How can a small protein hold a surface where greasy side chains lie among positive charges and exposed backbone groups? Covering the former releases water, but burying the latter is costly unless they find partners. That is the problem posed by this site on a bacterial alpha/beta hydrolase fold protein.

Target sequence: MSDLPGIALDEWRAQGQVLDFRGHSIRYWVAGDAAAEPLLLIHGFPSASWDWHRLWAPLAARYRLIACDMLGFGYSAKPRGHAYSLLEQADLQQVLLAHIGEQRPVHVLAHDYGDSVAQELIARHQDGQLQLASCVFLNGGLFPETHHPVRVQKLLLGPLGPLIGRLFSRRKLAQSFARIFGPRTQASEAELDALWQLVAYNNGPAVMHRLIRYMPERRQQRQRWVAAMQATTLPMRVIDGAFDPISGAHMVARYRELIADADTVLLDGIGHYPQLEAPVAVLEHYLQFRDARSSHA

Starting 74-residue minibinder: MRKLSKKEKKEDKERAKIAKVIYRPFIKELRSLEGVSKESRAGEVATVNILYYYFLPADSPEGKELYRLIQRLM

All structures and binding effects here are computed estimates, untested by experiment. Each candidate carries edits to the binder and is compared with the parent sequence, the best design so far.

## Candidate 1

Problem: What does Gly43Glu + Phe55Met do in the second helix?

Solution: The pair is computed to be neutral, and the parent sequence stays. Glu43 adds a salt bridge to target Arg218. Met55 still touches target Ile164, Phe168 and Met208 but loses Phe45, while binder Tyr52 lets go of target Arg179. Gains and losses may cancel.

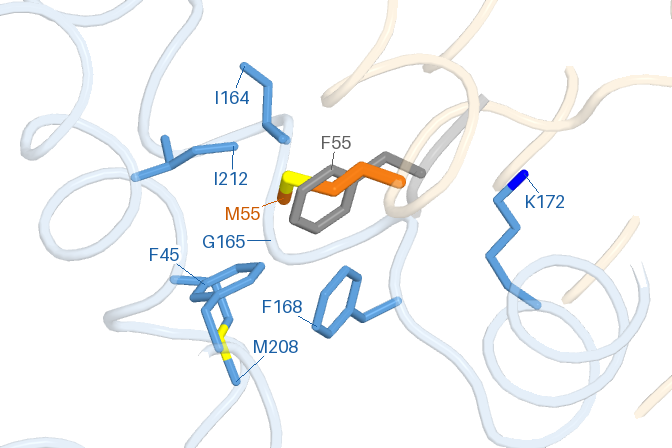
Phe55Met near target Phe45, Ile164 and Phe168, with the old side chain gray, the new one orange and target residues blue. In every panel, a dashed line is a polar contact in that particular model; a bond that most other predictions lack is treated as absent in the text.

## Candidate 2

Problem: How does the same helix respond to Glu39Phe + Leu51Val?

Solution: The calculation disfavors it. Glu39 only grazes the target, whereas Leu51 rests against target Leu156 and Ile212. Valine may be too short to reach them, but the candidate has no reliable pose to confirm this.

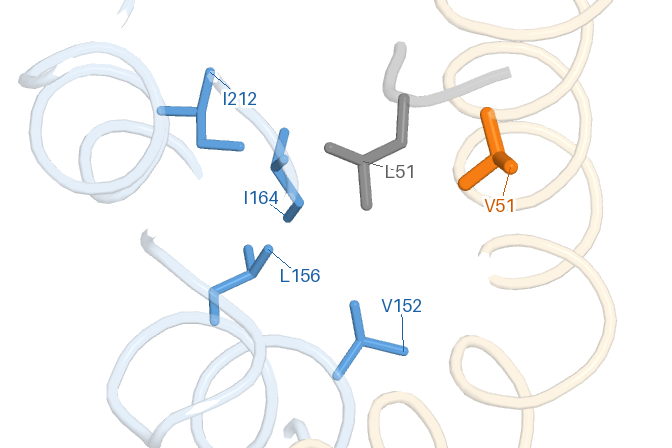
Leu51Val laid onto the parent's pose, near target Leu156 and Ile212.

## Candidate 3

Problem: What follows from Tyr54Met + Ala58Gly, in the second helix and the loop after it?

Solution: This is computed to be strongly favorable and becomes the parent sequence. Tyr54 lies among target Phe45, Pro46, Phe168, Phe177 and Ile180. Met54 keeps only Phe45 and the backbone hydrogen bond to target Ser176. Position 58 still skims target Arg179, which binder Pro57 now contacts. Flexible methionine may fit more easily than a rigid ring, or glycine may relax the loop; their shares are unknown.

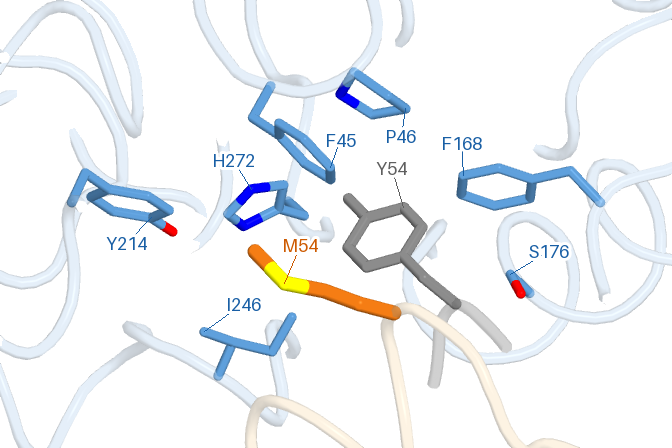
Tyr54Met near target Phe45, Phe168 and Ser176.

## Candidate 4

Problem: How does Ile18Val + Glu44Leu, one edit in each helix, fare?

Solution: It is strongly disfavored by the calculation. Val18 retains isoleucine's contacts with target Leu163, Arg166 and Leu167. Glu44 accepts hydrogen bonds from the backbone of target Arg151 and Val152, whereas Leu44 merely leans on Val152. Leaving those backbone groups unpartnered is the likelier cost.

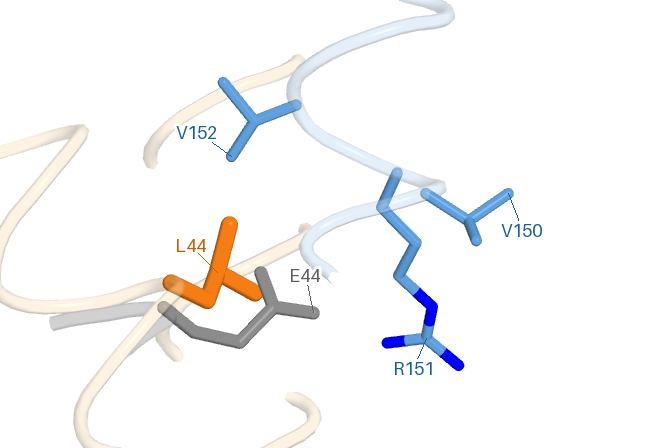
Glu44Leu beside target Val150, Arg151 and Val152.

## Candidate 5

Problem: What happens with Thr47Trp + Phe55Met in the second helix?

Solution: The result is computed to be unfavorable. Trp47 reaches target Met215 and Pro216 but gives up threonine's contact with Val152 and hydrogen bond to Arg219. Met55 preserves phenylalanine's hydrophobic partners. Since Phe55Met also appears in a neutral pair, suspicion falls on the bulky tryptophan.

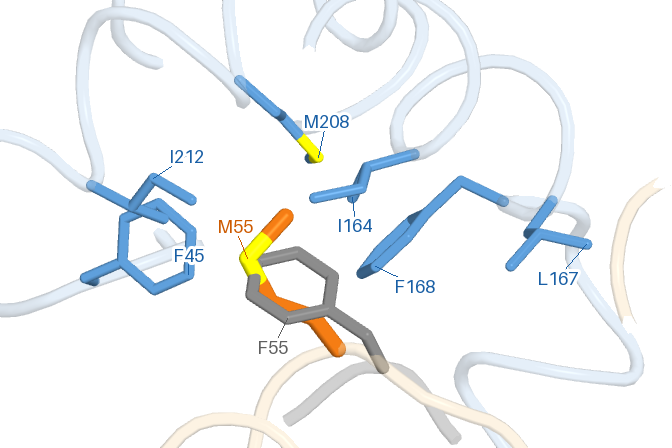
Phe55Met among target Phe45, Ile164, Phe168 and Ile212.

## Candidate 6

Problem: What comes of Glu44Leu + Met54Asp, which moves an acid along the second helix?

Solution: The calculation strongly disfavors the exchange, and no dependable pose emerges. Leucine cannot make Glu44's hydrogen bonds, and aspartate would put a charge where Met54 meets target Phe45. Either could be costly.

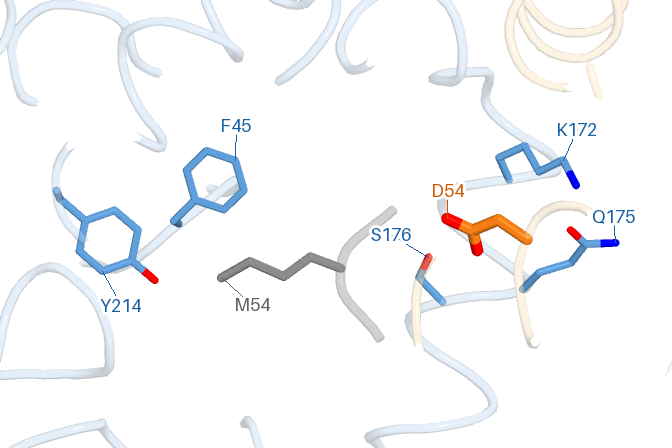
Met54Asp laid onto the parent's pose, near target Phe45 and Ser176.

## Candidate 7

Problem: What is the effect of Thr47Ser + Tyr53Thr, both in the second helix?

Solution: The pair is computed to be unfavorable. Ser47 keeps the hydrogen bond to target Arg219 but loses Val150. Tyr53 spans target Arg179, Ile180, Pro245 and Ile246, and its backbone bonds to Ser176; Thr53 retains only Ile246. The ring's broad coverage is probably the greater loss.

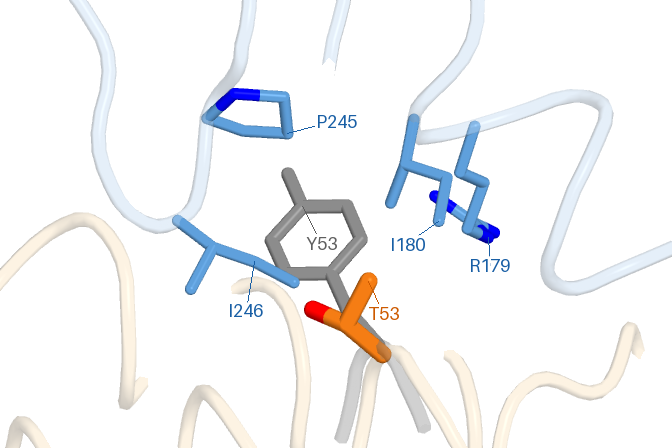
Tyr53Thr near target Arg179, Ile180, Pro245 and Ile246.

## Candidate 8

Problem: How does the first helix take Glu14Leu + Glu29Asp?

Solution: This candidate is disfavored by the calculation. Leu14 finds target Leu167, where glutamate has no lasting contact. Asp29 keeps the salt bridge to target Arg151 and adds hydrogen bonds to the nearby backbone. However, the pose shifts and binder Ile18 slips off target Arg166 and Leu167, which may outweigh the gains.

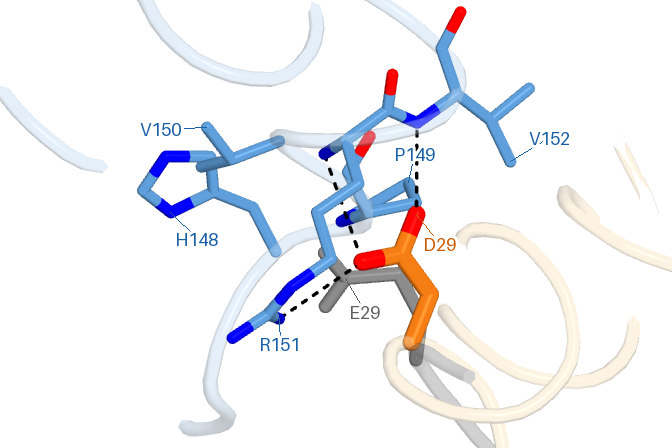
Glu29Asp near target Arg151 and Val152, with the old binder laid onto the new pose.

## Candidate 9

Problem: What does Ser32Lys + Glu44Tyr, one edit per helix, bring?

Solution: It is computed to be strongly unfavorable. Ser32 has no persistent partner, but Lys32 brings a positive charge close to target Arg151. Tyr44 lies against target Pro149, abandoning glutamate's bonds to the backbone. Repulsion and lost hydrogen bonds may both contribute.

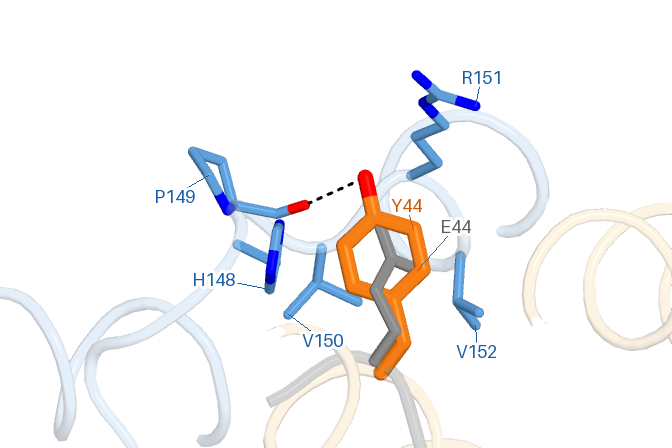
Glu44Tyr beside target Pro149, Arg151 and Val152.

## Candidate 10

Problem: Where does Glu44Asp + Gly58Ala, in the second helix and following loop, lead?

Solution: The calculation disfavors it. Asp44 preserves the hydrogen bonds to the target backbone, and Ala58, like glycine, hardly meets target Arg179. Yet binder Thr47 loses its bond to target Arg219, and binder Pro57 leaves Arg179. The shorter acid may pull the helix out of place, or the loop may prefer glycine.

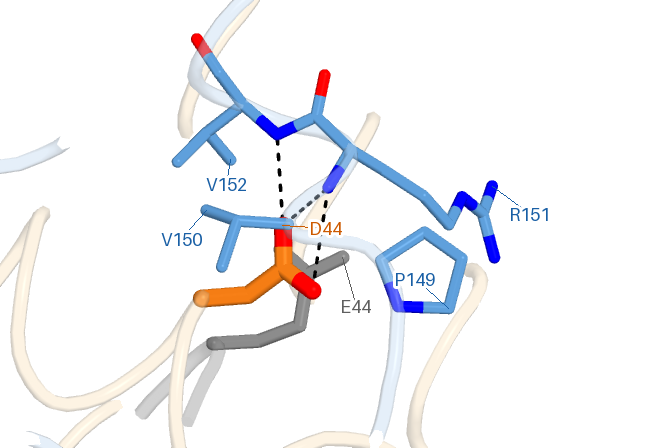
Glu44Asp beside target Val150, Arg151 and Val152.

## Candidate 11

Problem: What about Glu29Asp + Tyr52Leu, in the first and second helices?

Solution: These edits are computed to be unfavorable. Asp29 maintains the salt bridge to target Arg151 without glutamate's packing against it. Leu52 lacks tyrosine's hydroxyl and loses the hydrogen bond to target Arg179. Both candidates with Asp29 fall short, hinting that glutamate's reach matters, though neither isolates it.

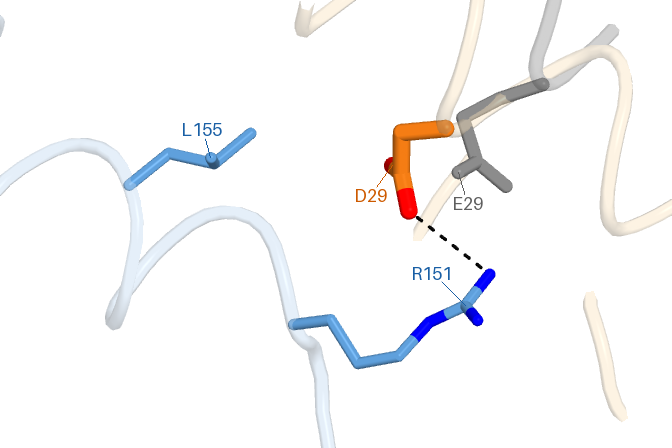
Glu29Asp near target Arg151 and Leu155.

## Candidate 12

Problem: What results from Pro25Ala + Pro57Ala, in the first helix and the loop after the second?

Solution: The calculation favors the pair, making it the parent sequence. Ala25 only brushes target Leu160, which proline rests on, while binder Glu29 gains target Leu155. Ala57 keeps the backbone hydrogen bond to target Lys172 and contact with Arg179, but leaves Ser176. The contacts explain little; removing proline may let the helix or loop settle more comfortably.

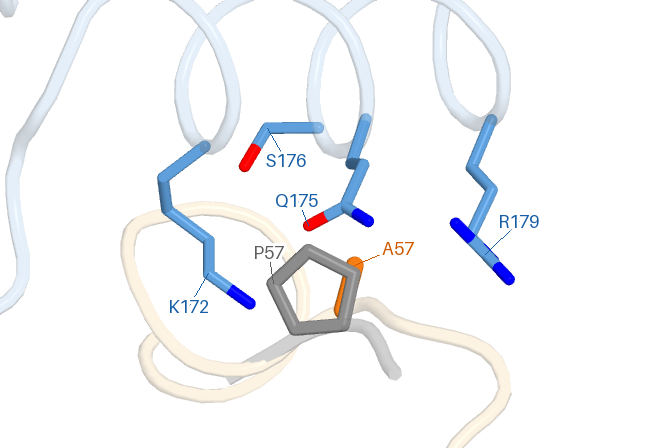
Pro57Ala near target Lys172, Ser176 and Arg179.

## Candidate 13

Problem: How does Ile18Tyr + Tyr52Ala, which moves a ring between helices, turn out?

Solution: It is computed to be strongly unfavorable. Tyr18 gains a hydrogen bond to target Arg166 but loses isoleucine's contact with Leu167. Position 52 goes from grazing target Arg179 to having no stable partner, and binder Ala57 also leaves Arg179. Tyrosine may fit poorly at 18, or Tyr52 may support the binder's own fold.

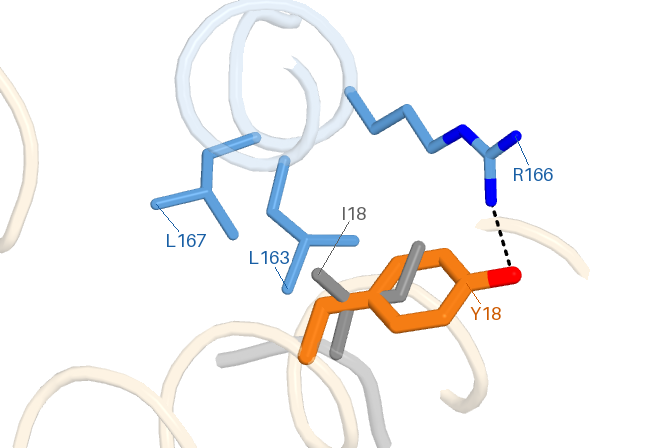
Ile18Tyr near target Leu163, Arg166 and Leu167.

## Candidate 14

Problem: What does Ser32Trp + Ala57Glu do in the first helix and the loop after the second?

Solution: The pair is strongly disfavored by the calculation. Trp32 trades serine's hydrogen bond to target Arg151 for packing against it and Pro149. Glu57 keeps alanine's contacts but forms no salt bridge. Meanwhile, binder Asp59 loses its bridge to target Arg179, and binder Met54 its backbone bond to target Ser176. These lost polar links may explain the decline.

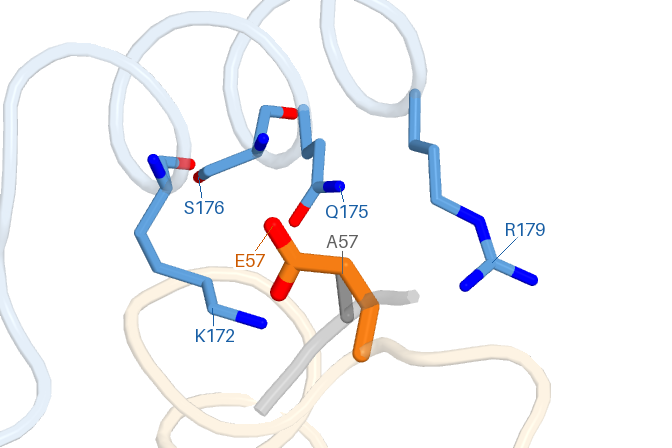
Ala57Glu near target Lys172 and Arg179.

## Candidate 15

Problem: What is the effect of Ala46Asn + Met74Lys, in the second helix and at the chain's end?

Solution: It is computed to be favorable and becomes the parent sequence. Neither old residue holds the target, and Asn46 and Lys74 only graze target Glu145 and Pro245, respectively. Binder Ser40 gains packing and a hydrogen bond with target His148. Polar residues may suit these margins, but any benefit appears indirect.

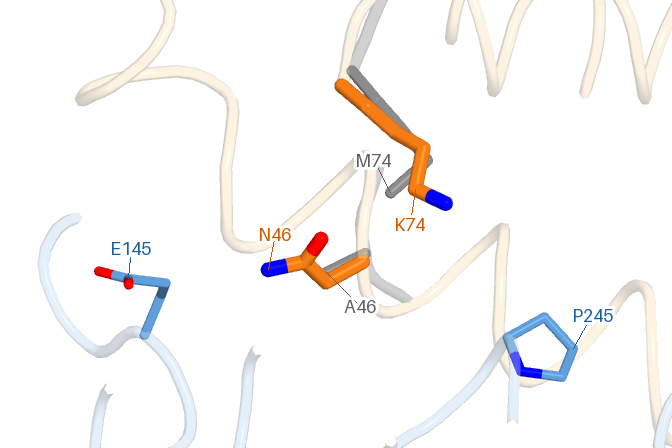
Ala46Asn + Met74Lys near target Glu145 and Pro245.

## Candidate 16

Problem: How does Glu14Gln + Ala42Val, one edit in each helix, compare?

Solution: The calculation finds essentially no difference, so the parent sequence stays. Gln14 loses a faint contact with target Arg166, and Val42 rests on target Glu145 as alanine does. Both positions seem to tolerate modest changes.

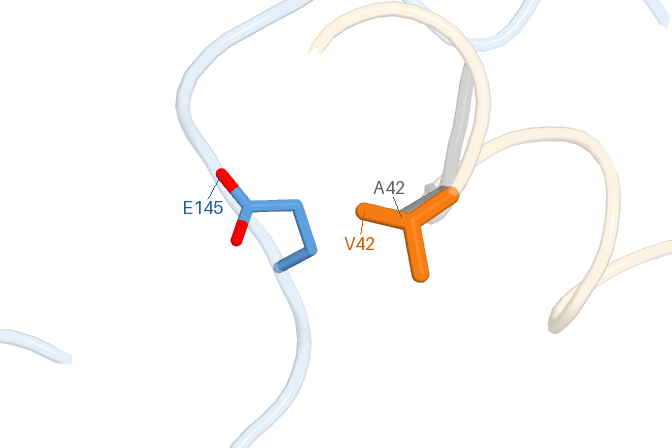
Ala42Val beside target Glu145.

## Candidate 17

Problem: What happens with Arg15His + Asn49Ile, in the first and second helices?

Solution: The outcome is computed to be strongly unfavorable. His15 keeps arginine's hydrogen bond to the backbone of target Arg166 and contact with Leu167, but loses Ser169. Ile49 cannot replace asparagine's bond to the backbone of target Pro245, and binder Ser40 loses its bond to target His148. Unsatisfied polar groups are again a plausible cause.

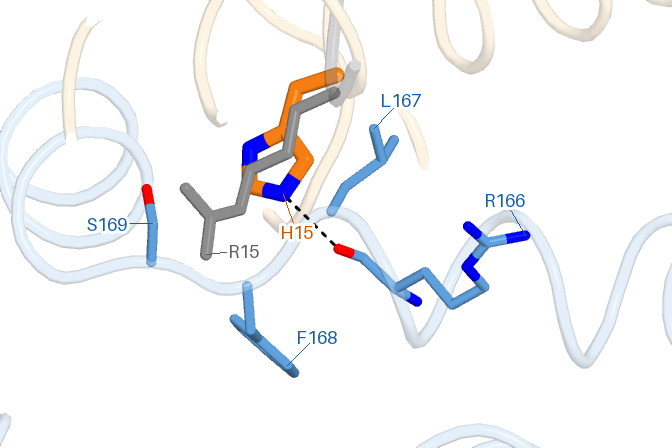
Arg15His near target Arg166, Leu167 and Ser169.

## What the target wants

Candidate 15 is the best design overall, predicted to bind far better than the start, with a confidently modeled interface. It carries Pro25Ala + Ala46Asn + Tyr54Met + Pro57Ala + Ala58Gly + Met74Lys.

Final sequence: MRKLSKKEKKEDKERAKIAKVIYRAFIKELRSLEGVSKESRAGEVNTVNILYYMFLAGDSPEGKELYRLIQRLK

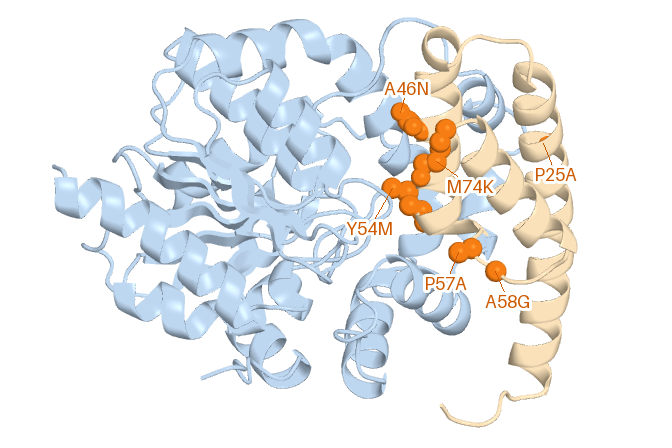
The final complex, with the target pale blue, the binder pale orange and side chains that differ from the start as orange spheres.

Because edits come in pairs, preferences at single positions are inferences. The predictions favor a hydrophobic face, with binder Ile18, Ile22 and Phe26 along the target's leucine-rich helices, and Leu51, Met54 and Phe55 covering target Leu156, Phe45 and Phe168. Position 53 appears to need a broad ring across target Arg179 and Pro245.

Around that face, they favor well-placed polar groups: binder Glu44 for the backbone of target Arg151 and Val152, Asn49 for that of Pro245, and Arg15 for that of Arg166. Binder Asp12, Glu29 and Asp59 pair with target Arg171, Arg151 and Arg179, respectively. Small residues are preferred at binder positions 32 and 58, and alanine over proline at 25 and 57 taken together.

The predictions argue against hydrophobic replacements at binder positions 44 and 49, added bulk at 18, 32 and 47, shorter side chains at 29 and 51 to 53, an acid at 54, and a positive charge beside target Arg151.